The target was the N-terminal catalytic domain of a protein from Actinomycetota annotated as related to pyrroline-5-carboxylate reductase.

Target sequence: MNIAVIGTGNVGRTLGEALTSAGHTVTYGSRGQEGSVAASLETAEAVIVAIPGDAVPSFAREHADALTGKVVVDATNTFGGGPLHSAAAFAPGTRYVRAFNALGWENFENPVFDGGVADLLFSCEESERETAETLIRDVGLNPVHLGAGQYDVLDGLFFLWFALVNSQGRGRHLAVKVLL

The starting point was a 66-residue minibinder: SKNEEFIRILRELMAQFLASKDPKERKELADEMYYKMTHYFYDPDGNEPEAEKLIYDTLIELKANS

Computed backbone of the complex, before any changes:
Amino acid sequence: MNIAVIGTGNVGRTLGEALTSAGHTVTYGSRGQEGSVAASLETAEAVIVAIPGDAVPSFAREHADALTGKVVVDATNTFGGGPLHSAAAFAPGTRYVRAFNALGWENFENPVFDGGVADLLFSCEESERETAETLIRDVGLNPVHLGAGQYDVLDGLFFLWFALVNSQGRGRHLAVKVLL
Amino acid sequence: SKNEEFIRILRELMAQFLASKDPKERKELADEMYYKMTHYFYDPDGNEPEAEKLIYDTLIELKANS
């Protein structure tokens, strides 16, 4: 699959490296490289958004036409007293997936623990589910679909992870597993 | 270092926020703290434990005072 990764911080880098290793064609875009964002979107079928969350509204406005028909994966978190997710920043009818927001980037480099492969909980409409699950599996994580519109639940999952890392001194290579 | 400067600035903003009784000033200070925390969280040189612990504590404090 042709994949654009927007943002070259740790999240974008580690997701892009994992997807490249799985055989996808990954192109990076960053605001520090003029024209690179637009170029990365030209042939992309899926777009991973991994920039600071407060930059997402301008990105979504500037590239609205290029995003049309593509699967848009929101891996961002915006501290601001409101939602962490950026769902409201994208045009109505966007093929939006909320994923990769509730784990540290260390889990994208190493998704395996003593208890098995870490779960990656995500939310999207059923039409995007197969693409989202493919991307998550190809990062090496086990996809767990929450149904449509569960973006606030995934924001809550970020805060659970952040509390475990920071209030309990557990380190960032920490993940969840749904036991059945 | 960049992490020490971030920690110093974030603590100063929180102290000013807690001392302010002007709703407009409090909002501006909170917004600046949110901006700095969001950008630090995505900094490729970030994720230092002390700085992230301060972000965690700051988010709790802002929520309690919103």

The target's site combined loops bearing Pro52, Phe79 and Arg172 with helices bearing Asp54, Trp105 and Phe162. The binder faced it with its second and third helices and the loop between them. Structures and binding outcomes alike were computed, with no affinity measurements behind them. Each candidate was made from, and compared with, the best design so far. Below, edited residues belong to the binder and their contact partners to the target.

The first candidate had glutamate in place of Met37, leucine in place of Phe41 and alanine in place of Tyr42. Met37 had touched Phe79; Phe41 had met Phe79, Phe158 and Phe162; Tyr42 had lain against Ala50–Pro52 and hydrogen-bonded to the backbone of Ala75 and Asn77. Predicted binding was much weaker, with no reliable pose. Charge and smaller side chains may together have spoiled a largely nonpolar contact.

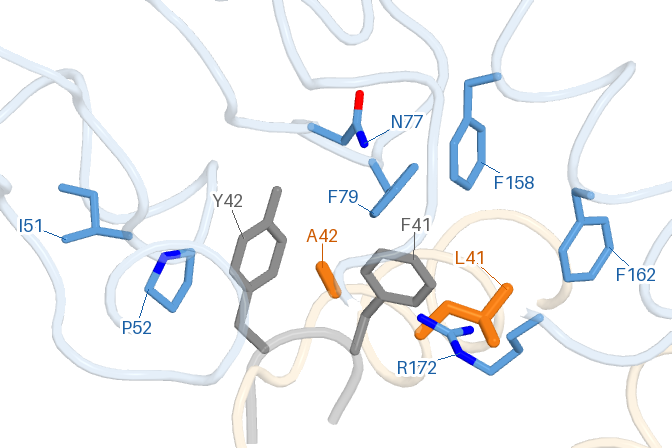
Ala42 and Leu41 near the target's Pro52, Phe79 and Phe162, with old side chains gray, new ones orange and target residues blue. Throughout, dashed lines are the polar contacts of just the one model drawn; the description keeps to bonds found in a majority of the models.

Next came aspartate in place of Thr38, tyrosine in place of Asn47, valine in place of Tyr56 and phenylalanine in place of Leu59. Thr38 had hydrogen-bonded to Phe79's backbone, Asn47 to Trp105; Tyr56 had covered Phe162, Ala163, Asn166 and Ser167, and Leu59 had touched Phe79. Predicted binding weakened sharply. Both hydrogen bonds disappeared, Val56 reached only Phe159 and Phe162, and Asp38 sat near the target's Asp54, probably repelling it. Phe59's wider contacts evidently did not compensate.

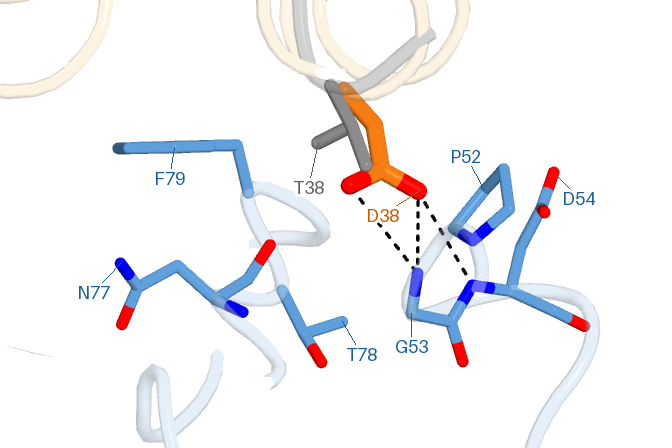
Aspartate in place of Thr38, near the target's Pro52, Asp54 and Phe79.

Another candidate combined serine in place of Met37, tyrosine in place of Asn47 and threonine in place of Tyr56, residues that had met Phe79, Trp105 and the Phe162 helix, respectively. It too was predicted to bind far more weakly. Ser37 scarcely reached Phe79, and Tyr47 lacked the Trp105 bond. Thr56 hydrogen-bonded to Asn166 but covered less of the helix, suggesting a poor exchange for lost packing.

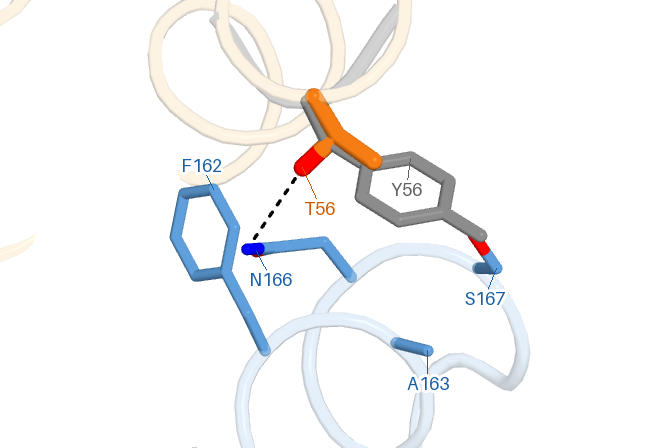
Threonine in place of Tyr56, beside the target's Phe162 and Asn166.

Lysine in place of Met37 came with tyrosine in place of Pro44 and leucine in place of Ile55. Met37 had rested on Phe79 and Ile55 on Phe162, while Pro44 grazed Asn10. Much weaker predicted binding followed, without a dependable pose. A charge beside Phe79 was again a possible cause.

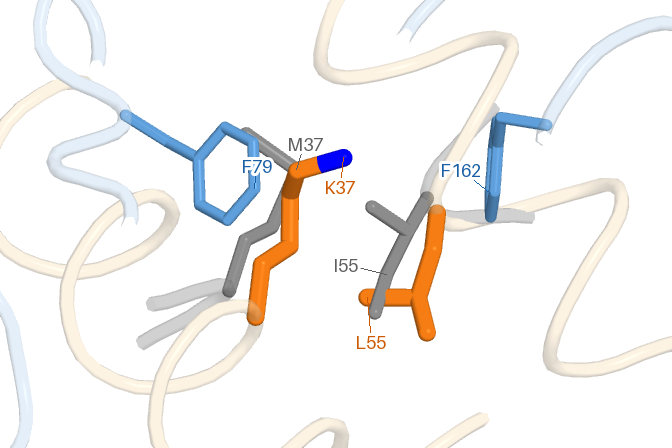
Leu55 and Lys37 with the target's Phe79 and Phe162.

The fifth candidate carried valine in place of Phe41, histidine in place of Glu52 and methionine in place of Tyr56. Both rings had touched Phe162, and Glu52 had formed a salt bridge with Arg172. Predicted binding was far weaker and the pose uncertain. Mostly neutral histidine would replace that ion pair poorly, and valine has little reach.

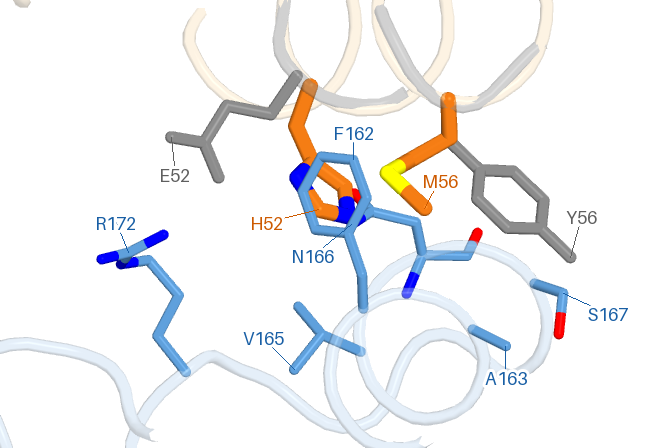
Met56 and His52, laid onto the earlier pose, near the target's Phe162 and Arg172.

Aspartate in place of Tyr34, which had lain along Phe79–Gly81, accompanied phenylalanine in place of Tyr42, beside Pro52, and glycine in place of Tyr56, on the Phe162 helix. The result was much weaker predicted binding. Asp34 lost Gly81, and Phe42 kept its packing without the hydrogen bonds. Gly56 hardly met the target, a likely liability, especially as glycine also destabilizes helices.

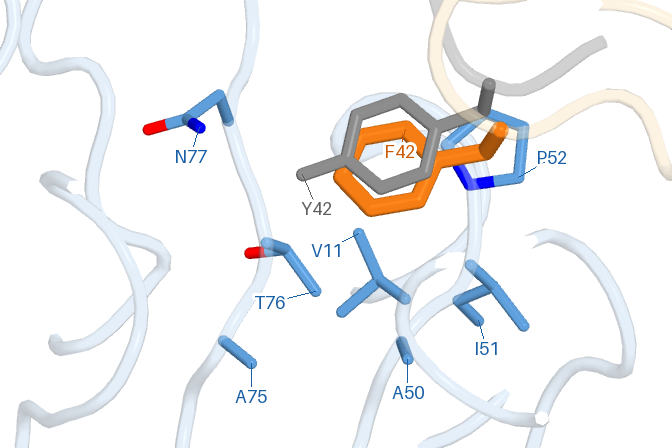
Phenylalanine in place of Tyr42, among the target's Ala50, Pro52 and Asn77.

The following candidate had methionine in place of Tyr34, leucine in place of Phe41, arginine in place of Glu52 and threonine in place of Ile55. Glu52 had paired with Arg172; the others had packed against Phe79, Phe162 or both. Predicted binding became far weaker, and no credible pose emerged. Facing Arg172 with another arginine plausibly turned attraction into repulsion.

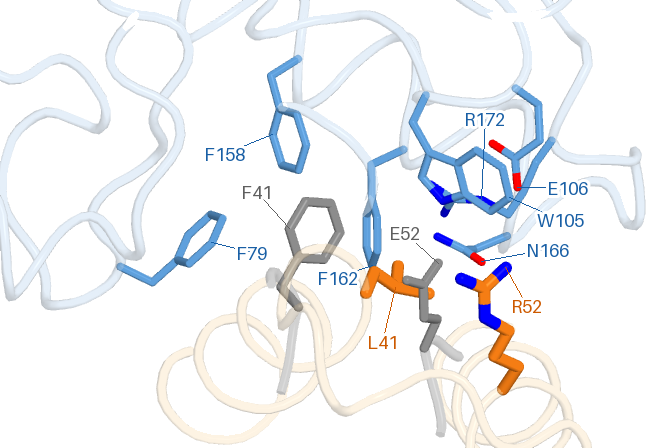
Leu41 and Arg52 near the target's Phe79, Phe162 and Arg172.

Tryptophan in place of Tyr34, alanine in place of Thr38 and glutamine in place of Leu59 altered residues that had all contacted Phe79. Binding was predicted to be much weaker, with the pose unresolved. Alanine lacks threonine's hydrogen-bonding hydroxyl, and polar glutamine may have suited the ring poorly.

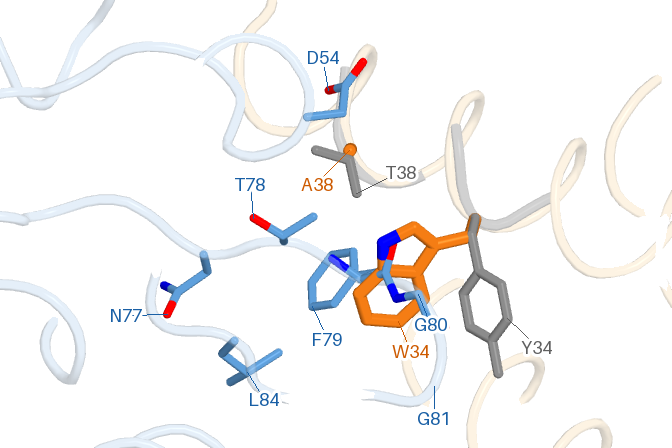
Ala38 and Trp34, laid onto the earlier pose, by the target's Phe79–Gly81.

The ninth candidate had lysine in place of Tyr35, asparagine in place of Tyr42 and asparagine in place of Pro44. Tyr35 had touched Asp54, Tyr42 had lain beside Pro52, and Pro44 had grazed Asn10. Predicted binding was stronger, and this became the best design so far. Lys35 only brushed Asp54, Asn42 retained Ile51 and Pro52, and Asn44 made no lasting contact. The binder's unedited Asp45, however, gained backbone hydrogen bonds to Asn10 and Trp105 and a salt bridge with Arg172. Removing a bulky ring and a rigid proline perhaps let the loop settle differently.

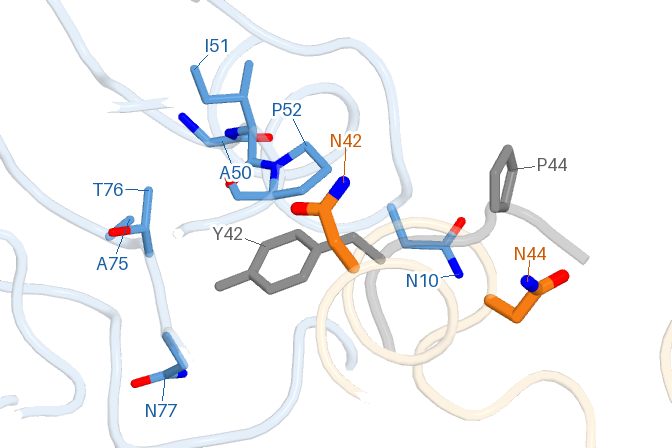
Asn42 and Asn44 near the target's Asn10, Ile51 and Pro52.

Arginine in place of Asp45, the partner of Asn10, Trp105 and Arg172, then joined leucine in place of Phe41 and phenylalanine in place of Leu59, both neighbors of Phe79. Predicted binding was markedly weaker. Arg45 merely skimmed Trp105 and Leu41 kept only Phe79, although Phe59 added Phe159. Positive charge near Arg172 and lost packing on Phe162 could both have contributed.

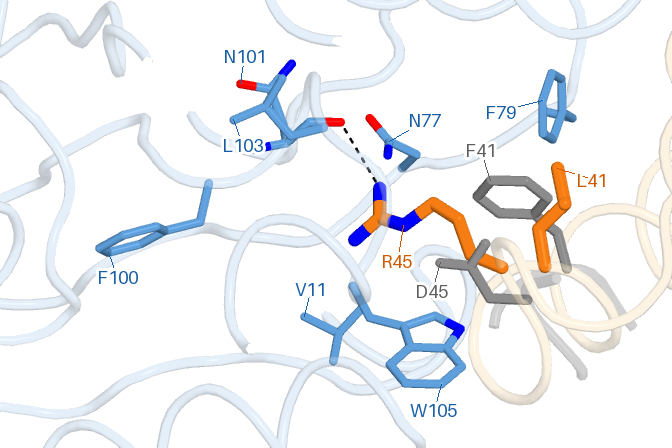
Arg45 and Leu41 with the target's Phe79 and Trp105.

A further candidate had threonine in place of Lys21, glycine in place of Asp45, glutamate in place of Asn47 and glutamine in place of Ser66. Only Asp45 had engaged the target firmly, through Asn10, Trp105 and Arg172; Asn47 now just grazed Asn10. Stronger predicted binding carried all four edits forward. Gly45 kept the backbone bond to Trp105 without the salt bridge, Glu47 still grazed Asn10, and the binder's Ile55 gained Phe79. Glycine may have eased the loop's turn, but the contacts did not clearly explain the gain.

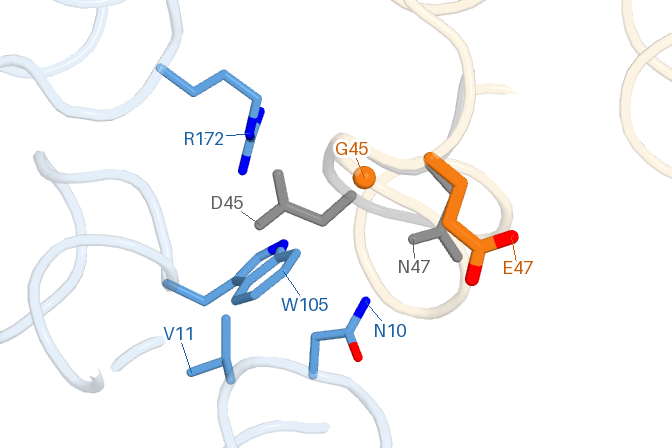
Gly45 and Glu47 near the target's Asn10, Trp105 and Arg172.

Leucine in place of Phe41, histidine in place of Asn42, asparagine in place of Glu52 and valine in place of Tyr56 followed. Asn42 had touched Ile51 and Pro52, the others Phe162, and Glu52 also Arg172. This candidate's predicted binding was far weaker. His42 hydrogen-bonded to Ala50's backbone and Asn52 to Asn166, but the salt bridge vanished, Val56 touched only Phe162, and the binder's Gly45 left Trp105. Those losses apparently outweighed the new bonds.

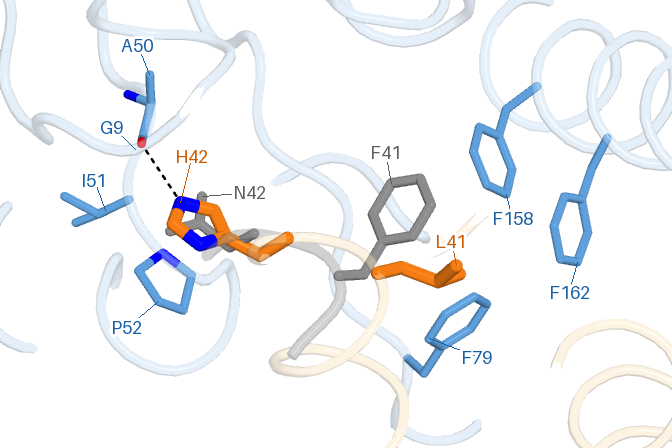
Leu41 and His42 beside the target's Ala50, Pro52 and Phe162.

The thirteenth candidate had histidine in place of Asn42, aspartate in place of Gly45 and methionine in place of Glu52, whose partners had included Pro52, Trp105 and Arg172, respectively. Predicted binding was greatly weakened, leaving no trustworthy pose. Since aspartate had been accommodated at 45 before, suspicion fell more on the histidine or the lost charge at 52.

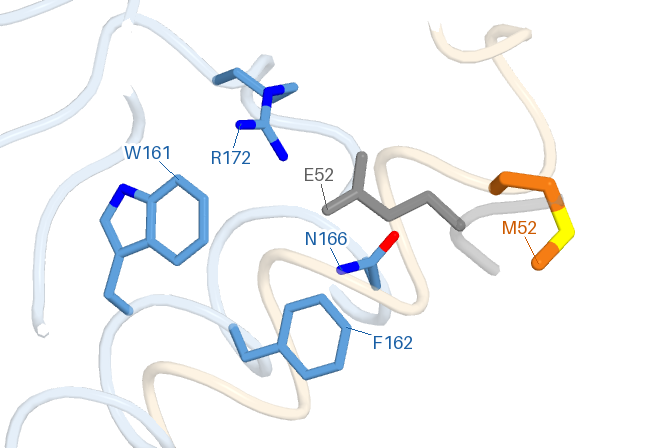
Methionine in place of Glu52, laid onto the earlier pose, near the target's Phe162 and Arg172.

Asparagine in place of Tyr34, arginine in place of Phe41, and leucine in place of both Ile55 and Tyr56 changed residues that had packed on Phe79 or Phe162. The prediction was for much weaker binding, with no settled pose. Burying arginine between those rings would probably have been costly.

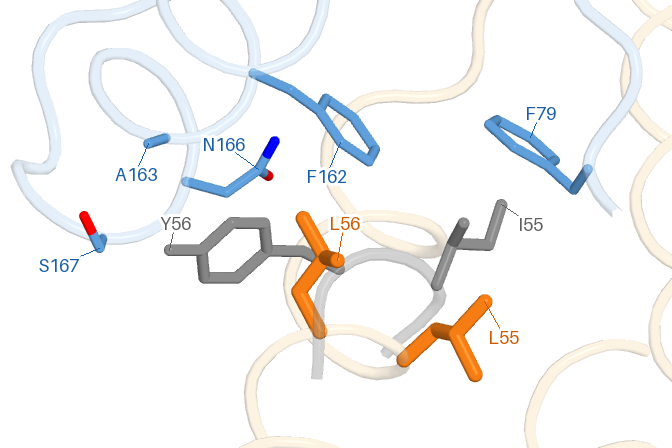
Leu56 and Leu55, laid onto the earlier pose, by the target's Phe79 and Phe162.

Then came tyrosine in place of Phe41, phenylalanine in place of Lys53 and threonine in place of Ile55. Lys53 had leaned on Asn166, the others on Phe79 and Phe162. Predicted binding proved far weaker and the pose doubtful. The added hydroxyls may have lacked partners in this nonpolar patch.

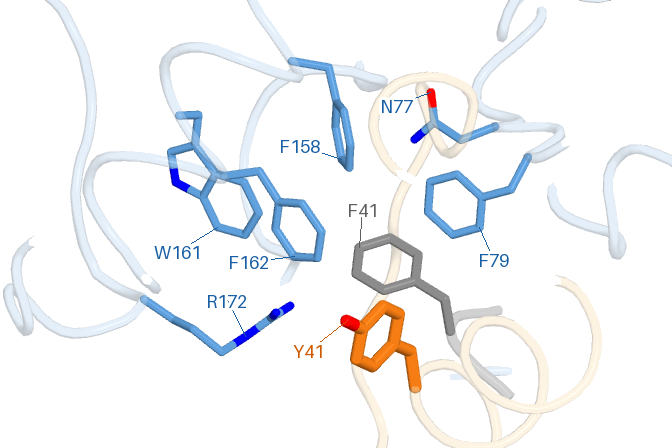
Tyrosine in place of Phe41, laid onto the earlier pose, among the target's Phe79, Phe158 and Phe162.

Alanine in place of Lys24, lysine in place of Arg26 and serine in place of Glu48 involved no residue in steady contact with the target. Predicted binding was essentially unchanged, and the edits were not kept. The replacements also stayed clear, which probably explained their indifference.

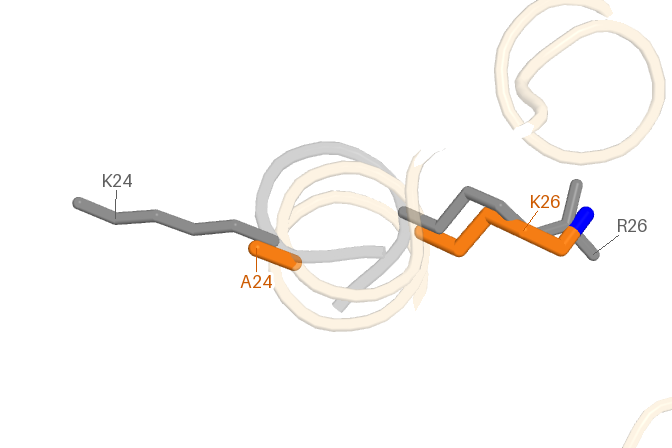
Ala24 and Lys26, with no target residue close enough to draw.

Another candidate had aspartate in place of Asn42, glycine in place of Glu52 and leucine in place of Tyr56, residues that had met Pro52, Arg172 and the Phe162 helix, respectively. Predicted binding came out much weaker. Asp42 lost Ile51, Gly52 offered no salt bridge, and Leu56 missed Asn166 and Ser167, so the third helix's hold probably loosened.

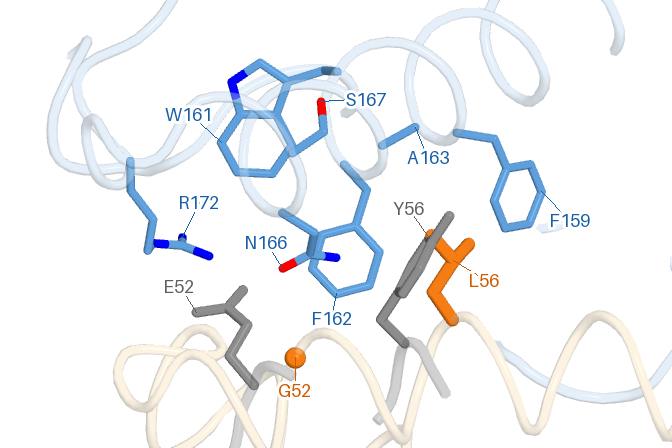
Leu56 and Gly52 near the target's Phe162, Asn166 and Arg172.

The eighteenth candidate had methionine in place of Phe41, serine in place of Glu48 and histidine in place of Asn65. Only Phe41 had held steady contacts, with Phe79, Phe158 and Phe162. Predicted binding was stronger, and the edits were retained. Met41 touched Phe79 and Phe162 but not Phe158, while Ser48 and His65 stayed clear. A flexible nonpolar chain may have fitted between the rings more comfortably, though no candidate isolated that edit.

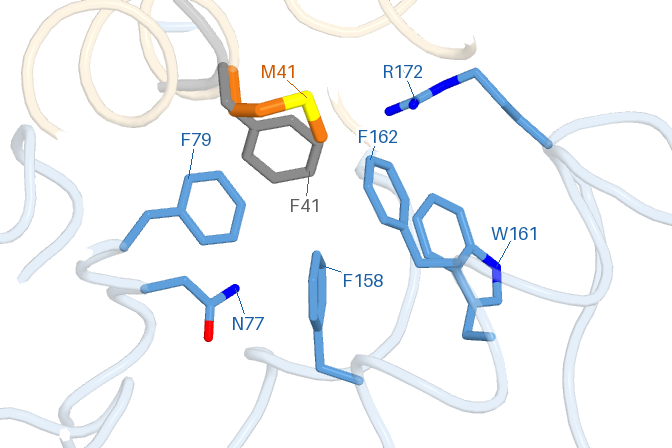
Methionine in place of Phe41, near the target's Phe79, Phe158 and Phe162.

That candidate, which inherited the edits of the ninth and eleventh, was the best overall, with a confidently modelled interface and far stronger predicted binding than the start.

Final sequence: SKNEEFIRILRELMAQFLASTDPKERKELADEMYKKMTHYMNDNGGESPEAEKLIYDTLIELKAHQ

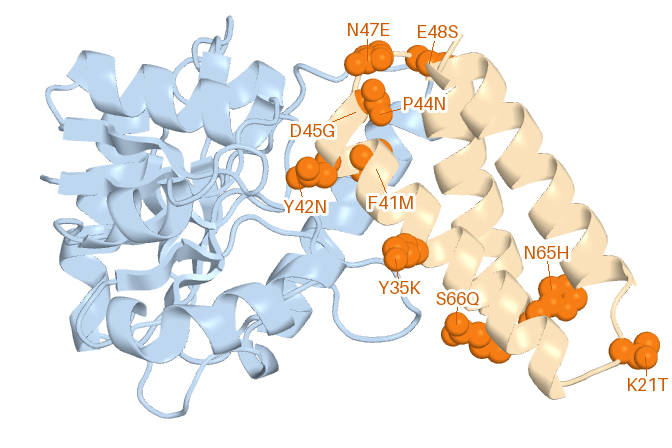
The final complex, target pale blue and binder pale orange, with side chains that differ from the start as orange spheres.

Because edits always came in groups, the lessons for single positions remained inferences. The predictions favored a largely nonpolar cover for the target's Phe79 and Phe162, supplied by the binder's Tyr34, Met37, Met41, Ile55 and Leu59, with the large ring of Tyr56 extending to Asn166 and Ser167. Around it they favored Thr38 hydrogen-bonding to Phe79's backbone, His39 to Asp54, a compact neutral asparagine at 42 against Ile51 and Pro52, a backbone bond from Gly45 to Trp105, and an acidic residue at 52 paired with Arg172. They disfavored candidates that put charged or polar groups into the nonpolar patch, shrank position 56, removed the acid at 52, placed an acid at 38 near the target's Asp54, or brought positive charge toward its Arg172.